# Point mutations in a minibinder against UPF0234 protein A3I63_09460

The target was UPF0234 protein A3I63_09460, from unclassified Betaproteobacteria.

Target sequence: MPSFDIVSQVNAQEVRNAVEQANKEIQNRFDFKGSDARIEQAELVLSVFGDDEFKLGQVLDVLRARLTKRSVDVRCLEQGAIEKISGDKVKRAVTVRTGVPQDRGKQIQKLLKDAKLKVSASIQGDAVRVAGAKKDDLQAAMQLVRKNVTDLPLQMINFRD

Starting binder sequence: QSPIYRLAYRHIRRFMRGIYRSLVLGDPSANYTREDARQAAEMVATRPLYRRAFRRYLREVRQ

Computed backbone of the complex, before any changes:
Amino acid sequence: MPSFDIVSQVNAQEVRNAVEQANKEIQNRFDFKGSDARIEQAELVLSVFGDDEFKLGQVLDVLRARLTKRSVDVRCLEQGAIEKISGDKVKRAVTVRTGVPQDRGKQIQKLLKDAKLKVSASIQGDAVRVAGAKKDDLQAAMQLVRKNVTDLPLQMINFRD
Amino acid sequence: QSPIYRLAYRHIRRFMRGIYRSLVLGDPSANYTREDARQAAEMVATRPLYRRAFRRYLREVRQ
Repeated sequence: MPSFDIVSQVNAQEVRNAVEQANKEIQNRFDFKGSDARIEQAELVLSVFGDDEFKLGQVLDVLRARLTKRSVDVRCLEQGAIEKISGDKVKRAVTVRTGVPQDRGKQIQKLLKDAKLKVSASIQGDAVRVAGAKKDDLQAAMQLVRKNVTDLPLQMINFRD
Repeated sequence: QSPIYRLAYRHIRRFMRGIYRSLVLGDPSANYTREDARQAAEMVATRPLYRRAFRRYLREVRQ
């Protein structure tokens, strides 16, 4: 039976490269001189630092720009709360999300069912498998999902006949 | 008046004073260059919050 998978994958090496480039820009910009502004990375958790909330926002702007230049879709980013640290400085955890969340997988299932497309959608861990007898129905499913799920980067992979 | 604008103004004032100390007064401890001044001018020209804060800085310096 024809099928494909809906996934939300992130190129971890490009994230690492973007963080390195962002930190290099921060080190060389006049408006960060003398500040503790930086990005620390542990796997896919990016800790963003600034001397105040304004500088924190500027660090985030640099990070997003460098990710975009590396073709990393910034919709994968989930920002945590701003936390005060020593010296009245601030930090914020920014998580690079991977995988399709359970609530989003259920949204996709409902979307395809409500559209009465002749496909089945099953949640497979952090992916959604869409199967159907006709390739035209799979193409319609892909288009409907892309049109309606716009707050998370999605990829359609593992096409099978 | 937003807290972010007050912070932006504080930053504008700090680096404009640093640029003046470095480039006009020749103070080696201020550590700003002509390229830093050029970048500051570009940011004021292109970023609305910086532009608004810079206009306030100019009014206060001219008084």

All structures and effects on binding reported here came from computation, not experiment.

## 1. A40->G

Binder A40, in helix 2, lay against target F30. A40->G loosened the predicted hold on the target relative to the parent sequence, the best design so far, and was discarded. The variant could not be placed reliably. Glycine removes the methyl group that met the ring and favors helices less, either of which could explain the loss.

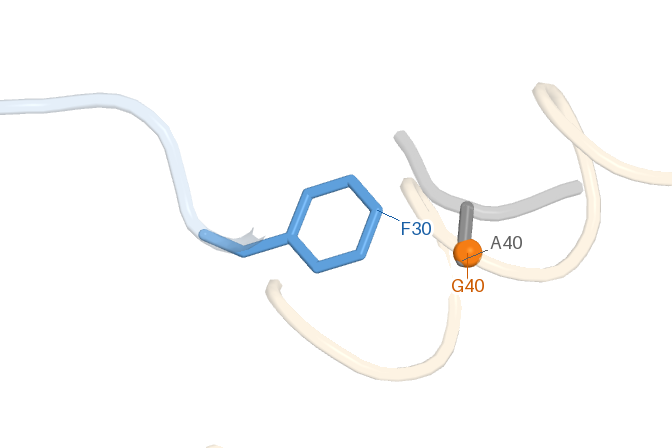
A40->G beside target F30, with the old side chain in gray, the new one in orange and target residues in blue. In every panel, a dashed line is a polar contact in that particular model; some don't hold up in repeat predictions, and the text doesn't count them.

## 2. N31->D

Binder N31, in a loop, hydrogen-bonded through its backbone to target K33. Following N31->D, the binder was predicted to bind about as tightly as before, and the parent sequence was kept. The bond persisted, although binder Y32 lost contact with K33. A backbone bond depends little on the side chain, which probably explains the tolerance.

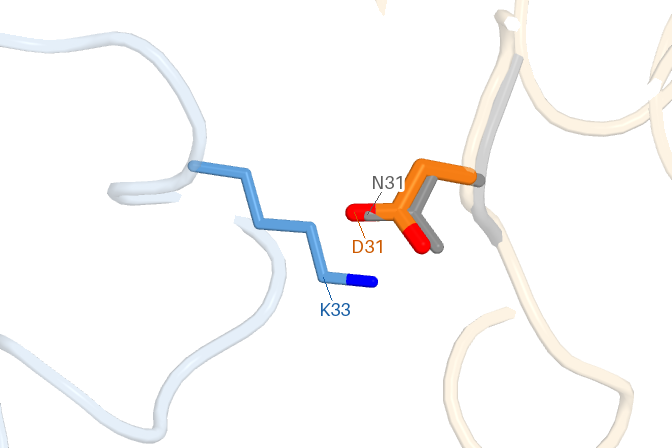
N31->D with target K33.

## 3. A8->P

Binder A8, in helix 1, rested against target F54. The A8->P variant was predicted to lose affinity and was not retained. Its binding mode was uncertain. Proline lacks the amide hydrogen that a helix needs, so it may have distorted the segment facing F54.

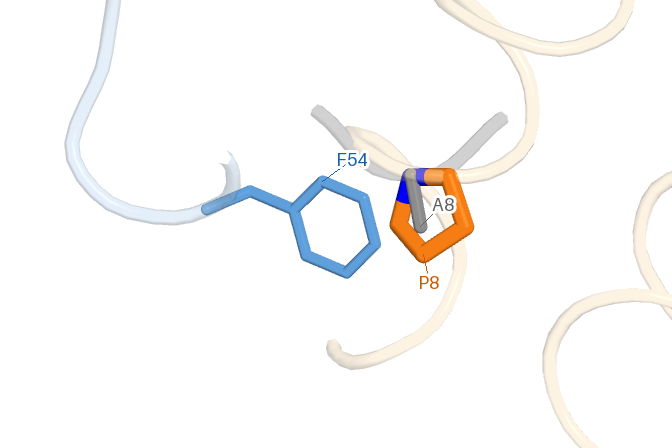
A8->P with target F54.

## 4. Y32->T

Binder Y32, a loop residue, lay against target K33. With Y32->T introduced, computed affinity fell, and tyrosine was kept. No dependable complex emerged. Threonine lacks the broad ring that can lie along a lysine side chain, and it may also have altered the loop's shape.

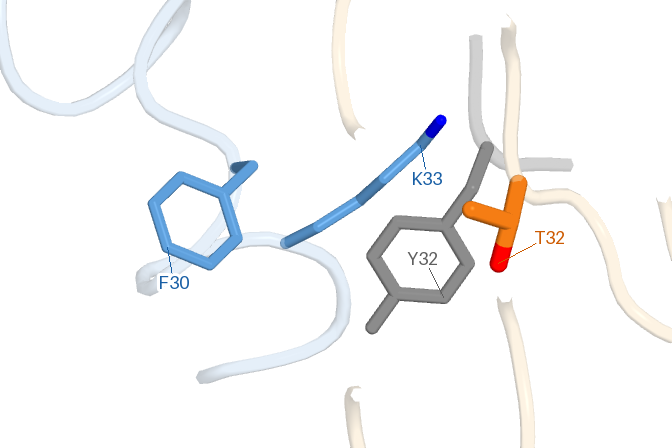
Y32->T with target F30 and K33.

## 5. H11->M

Binder H11, in helix 1, hydrogen-bonded to target D52 and touched D52, F54 and K55. In predicted binding, the H11->M variant greatly underperformed the parent sequence and was dropped. Its position on the target was unresolved. Methionine offers nonpolar surface but no side-chain donor for D52, suggesting that the hydrogen bond or the ring's shape mattered.

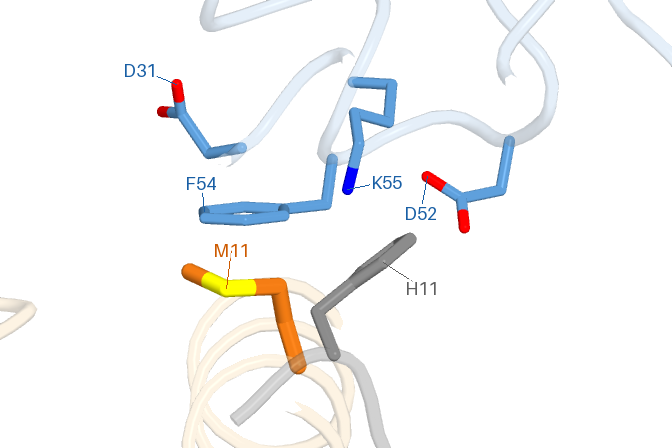
H11->M with target D31, D52, F54 and K55.

## 6. H11->E

The same binder histidine, the partner of target D52, was changed to glutamate. H11->E left the modelled hold far looser and was rejected. Again, no reliable placement was found. Glutamate would bring negative charge near D52, but neutral methionine had also fared badly, so losing the hydrogen-bonding ring was the likelier shared cause.

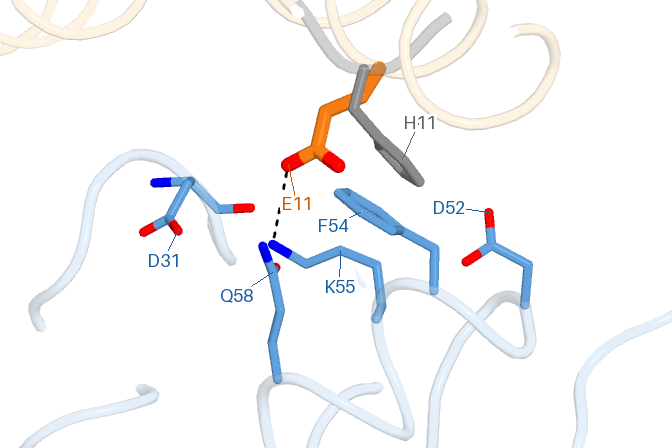
H11->E with target D31, D52, F54, K55 and Q58.

## 7. D36->A

Binder D36, in helix 2, touched target F30 and formed a salt bridge with target K33. Following D36->A, the binder was expected to bind less tightly, so aspartate stayed. The bound arrangement was uncertain. Alanine cannot pair with lysine and offers F30 less surface, and both losses may have contributed.

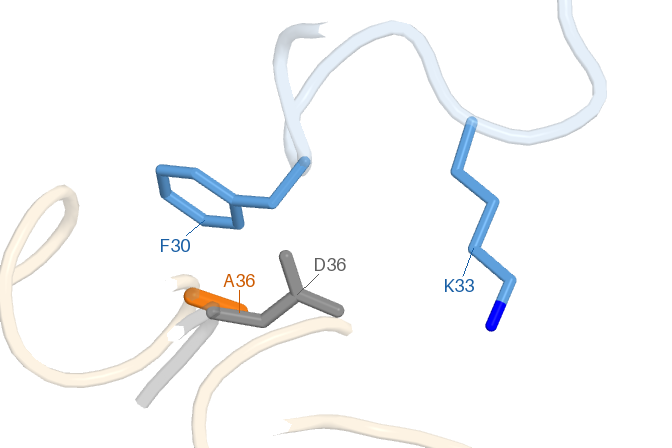
D36->A with target F30 and K33.

## 8. Y50->W

Binder Y50, in helix 3, hydrogen-bonded to target D31 and Q58 and touched target F54. The Y50->W variant roughly kept the predicted affinity of the parent sequence, which remained in place. Tryptophan gave up those interactions and settled against target F30 and D31, while binder Y32 lost contact with target K33. Packing by the larger ring may have offset the missing hydrogen bonds.

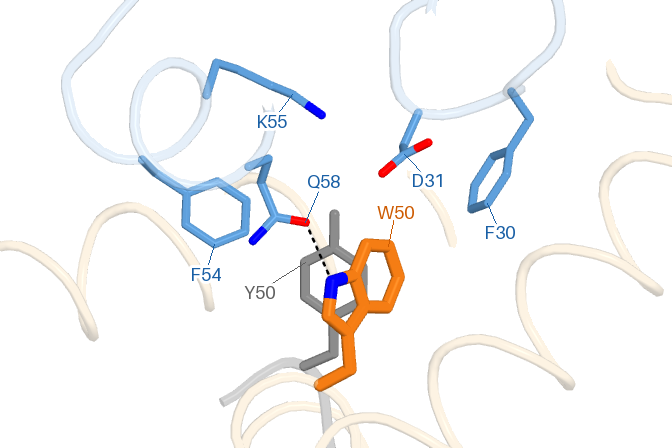
Y50->W with target F30, D31, F54, K55 and Q58.

## 9. A40->Y

Binder A40, whose methyl group met target F30, was changed to tyrosine. With A40->Y introduced, predicted affinity fell, and the mutation was set aside. Tyrosine still touched F30, so the contacts alone did not explain the decline. Together with the glycine result, it suggested a close fit best served by a small, helix-favoring residue.

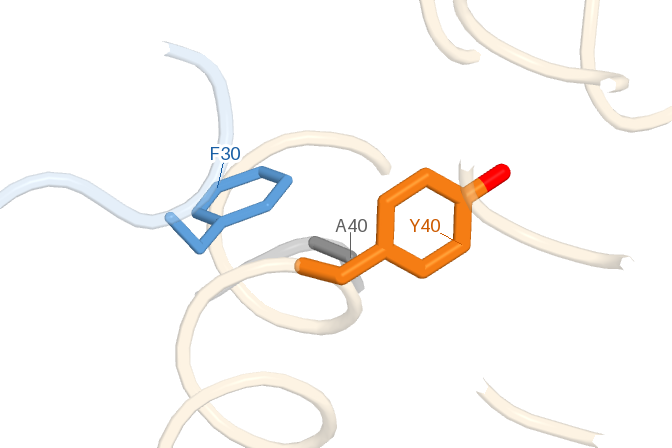
A40->Y with target F30.

## 10. F15->N

Binder F15, in helix 1, lay against target F30. The F15->N variant outperformed the parent sequence in predicted binding and replaced it. Asparagine stayed in contact with F30, while binder Y50 lost contact with target F54. These changes did not readily explain the gain, although a smaller, polar side chain may have left F30 more room near its exposed backbone.

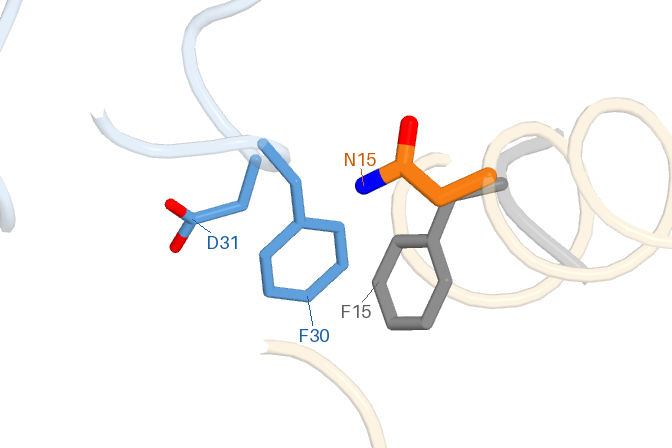
F15->N with target F30 and D31.

## 11. A40->L

In the parent sequence now carrying N15, binder A40 still faced target F30. A40->L loosened the predicted hold sharply and was discarded. The variant had no dependable placement. Branched leucine probably crowded F30, consistent with a site that suited alanine better than either glycine or a bulky residue.

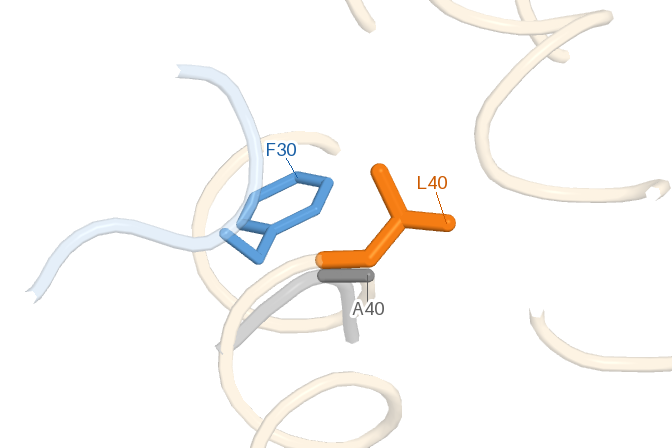
A40->L with target F30, the variant laid onto the pose of the parent sequence.

## 12. L7->H

Binder L7, in helix 1, touched target D52 and F54. Following L7->H, the binder was predicted to bind far less tightly, so leucine was retained. Histidine kept the F54 contact but lost that with D52. A flat, polar ring probably covered this surface less well than an aliphatic side chain.

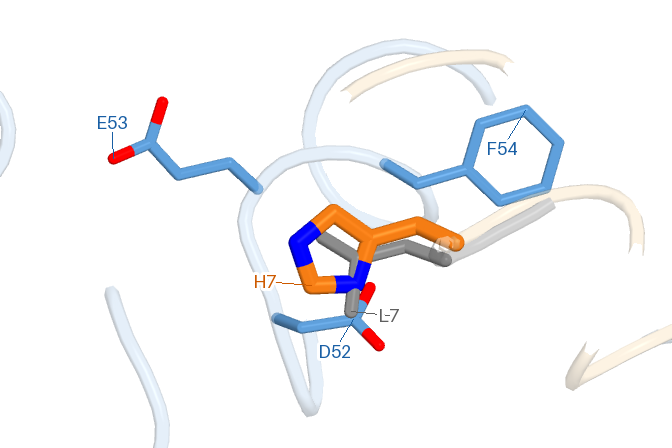
L7->H with target D52, E53 and F54.

## 13. M43->R

Binder M43, in helix 2, rested against target F30 and D31. The M43->R variant lost computed affinity and was not adopted. Arginine still touched F30 and formed a salt bridge with target D31, but it also approached the positive charge of target R29, from which binder R47 withdrew. Repulsion and the cost of partly burying a charge may have outweighed the new ion pair.

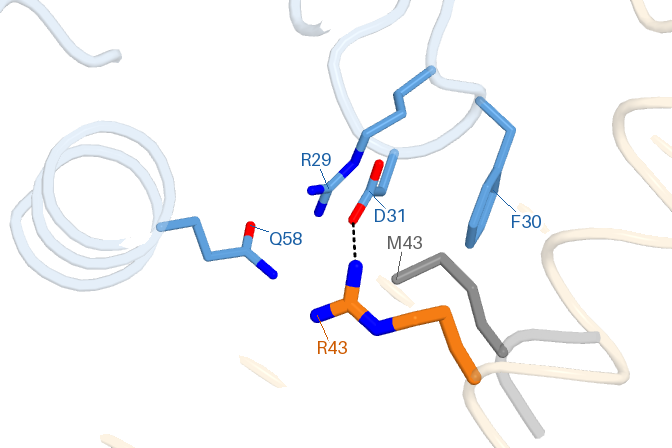
M43->R with target R29, F30, D31 and Q58.

## 14. A53->L

Binder A53, in helix 3, made no consistent contact with the target. With A53->L introduced, predicted affinity rose substantially, and the variant became the parent sequence. Leucine also stayed off the target, but binder I12 and Y50 both gained contact with target F30. The effect was presumably indirect: leucine may have filled space between the binder's helices and so positioned these side chains better.

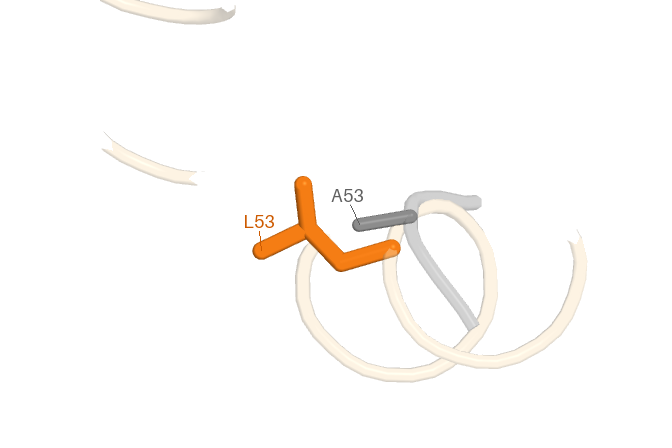
A53->L, with no target residue close enough to be drawn.

## 15. R10->Y

Binder R10, in helix 1, had no persistent partner on the target. In modelled binding, the R10->Y variant roughly paralleled the parent sequence and was not carried forward. Tyrosine found no lasting partner either, suggesting that this position contributed little despite adjoining binder H11.

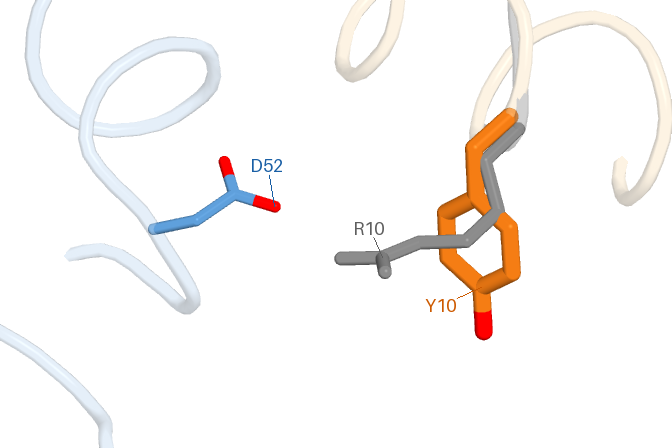
R10->Y with target D52.

## 16. Y32->R

Binder Y32 still lay against target K33 in the parent sequence. Y32->R left the predicted hold looser and was rejected. Arginine hydrogen-bonded to the backbone of target F30 but placed positive charge near K33. Binder I12 lost contact with F30, and binder Y50 no longer lay against target D31. Repulsion may have contributed, but the decline with neutral threonine as well pointed to a preference for the aromatic ring.

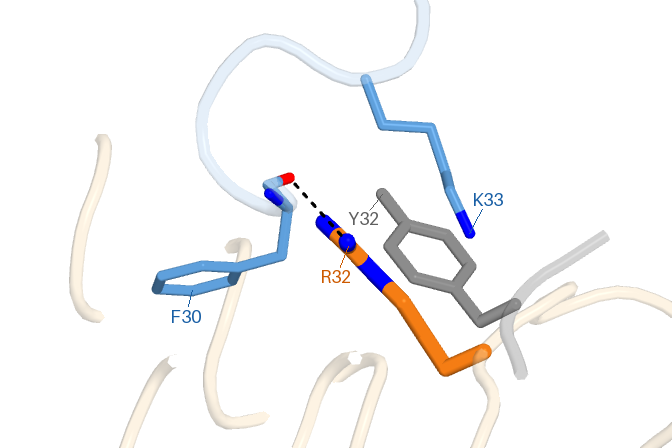
Y32->R with target F30 and K33.

## 17. A8->S

Binder A8 still rested against target F54. The A8->S variant was predicted to bind far less tightly and was discarded. Serine kept that contact, but binder I4 separated from target E53 and binder I12 from target F30. Serine is more polar than alanine and, like proline, less suited to a helix, so it may have unsettled helix 1 against the target.

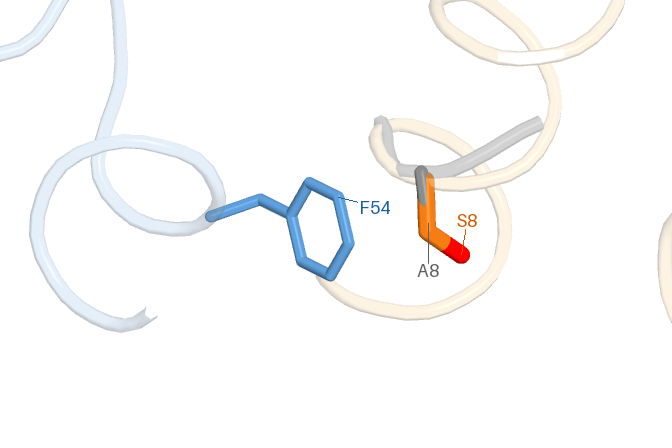
A8->S with target F54.

## Final design

The best design carried F15->N/A53->L and was predicted to bind far more tightly than the starting sequence, with a confidently modelled interface. In this complex, binder N15 hydrogen-bonded to the backbone of target F30, and binder Q39 to the backbones of target N28 and F30.

Final binder sequence: QSPIYRLAYRHIRRNMRGIYRSLVLGDPSANYTREDARQAAEMVATRPLYRRLFRRYLREVRQ

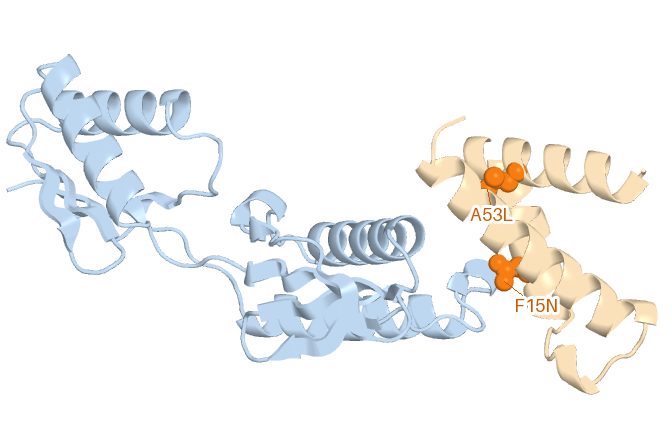
The final complex, with the target in pale blue, the binder in pale orange and the side chains that differ from the start as orange spheres.

## What the predictions favored

The predictions favored a close fit around the target's two phenylalanines, F30 and F54. Binder I4, L7, A8 and L49 covered F54, with leucine preferred to histidine at position 7 and alanine to serine or proline at 8. Binder I12, N15, D36, Q39, A40, M43 and Y50 surrounded F30. Here the binder did best with alanine at 40, a small polar amide at 15 and uncharged methionine at 43. Leucine at binder position 53 appeared to support this site without touching the target.

Among the target's charged residues, D52 was best met by histidine at binder position 11, and K33 by aspartate at 36 and tyrosine at 32. Binder position 50, near target D31, accepted either tyrosine or tryptophan, and positions 10 and 31 tolerated the mutations tried.

The predictions argued against replacing binder H11, putting glycine or bulky residues at binder position 40, bringing polar side chains to positions 7 and 8, and adding positive charge beside target R29 or K33, even where it brought a new salt bridge or hydrogen bond.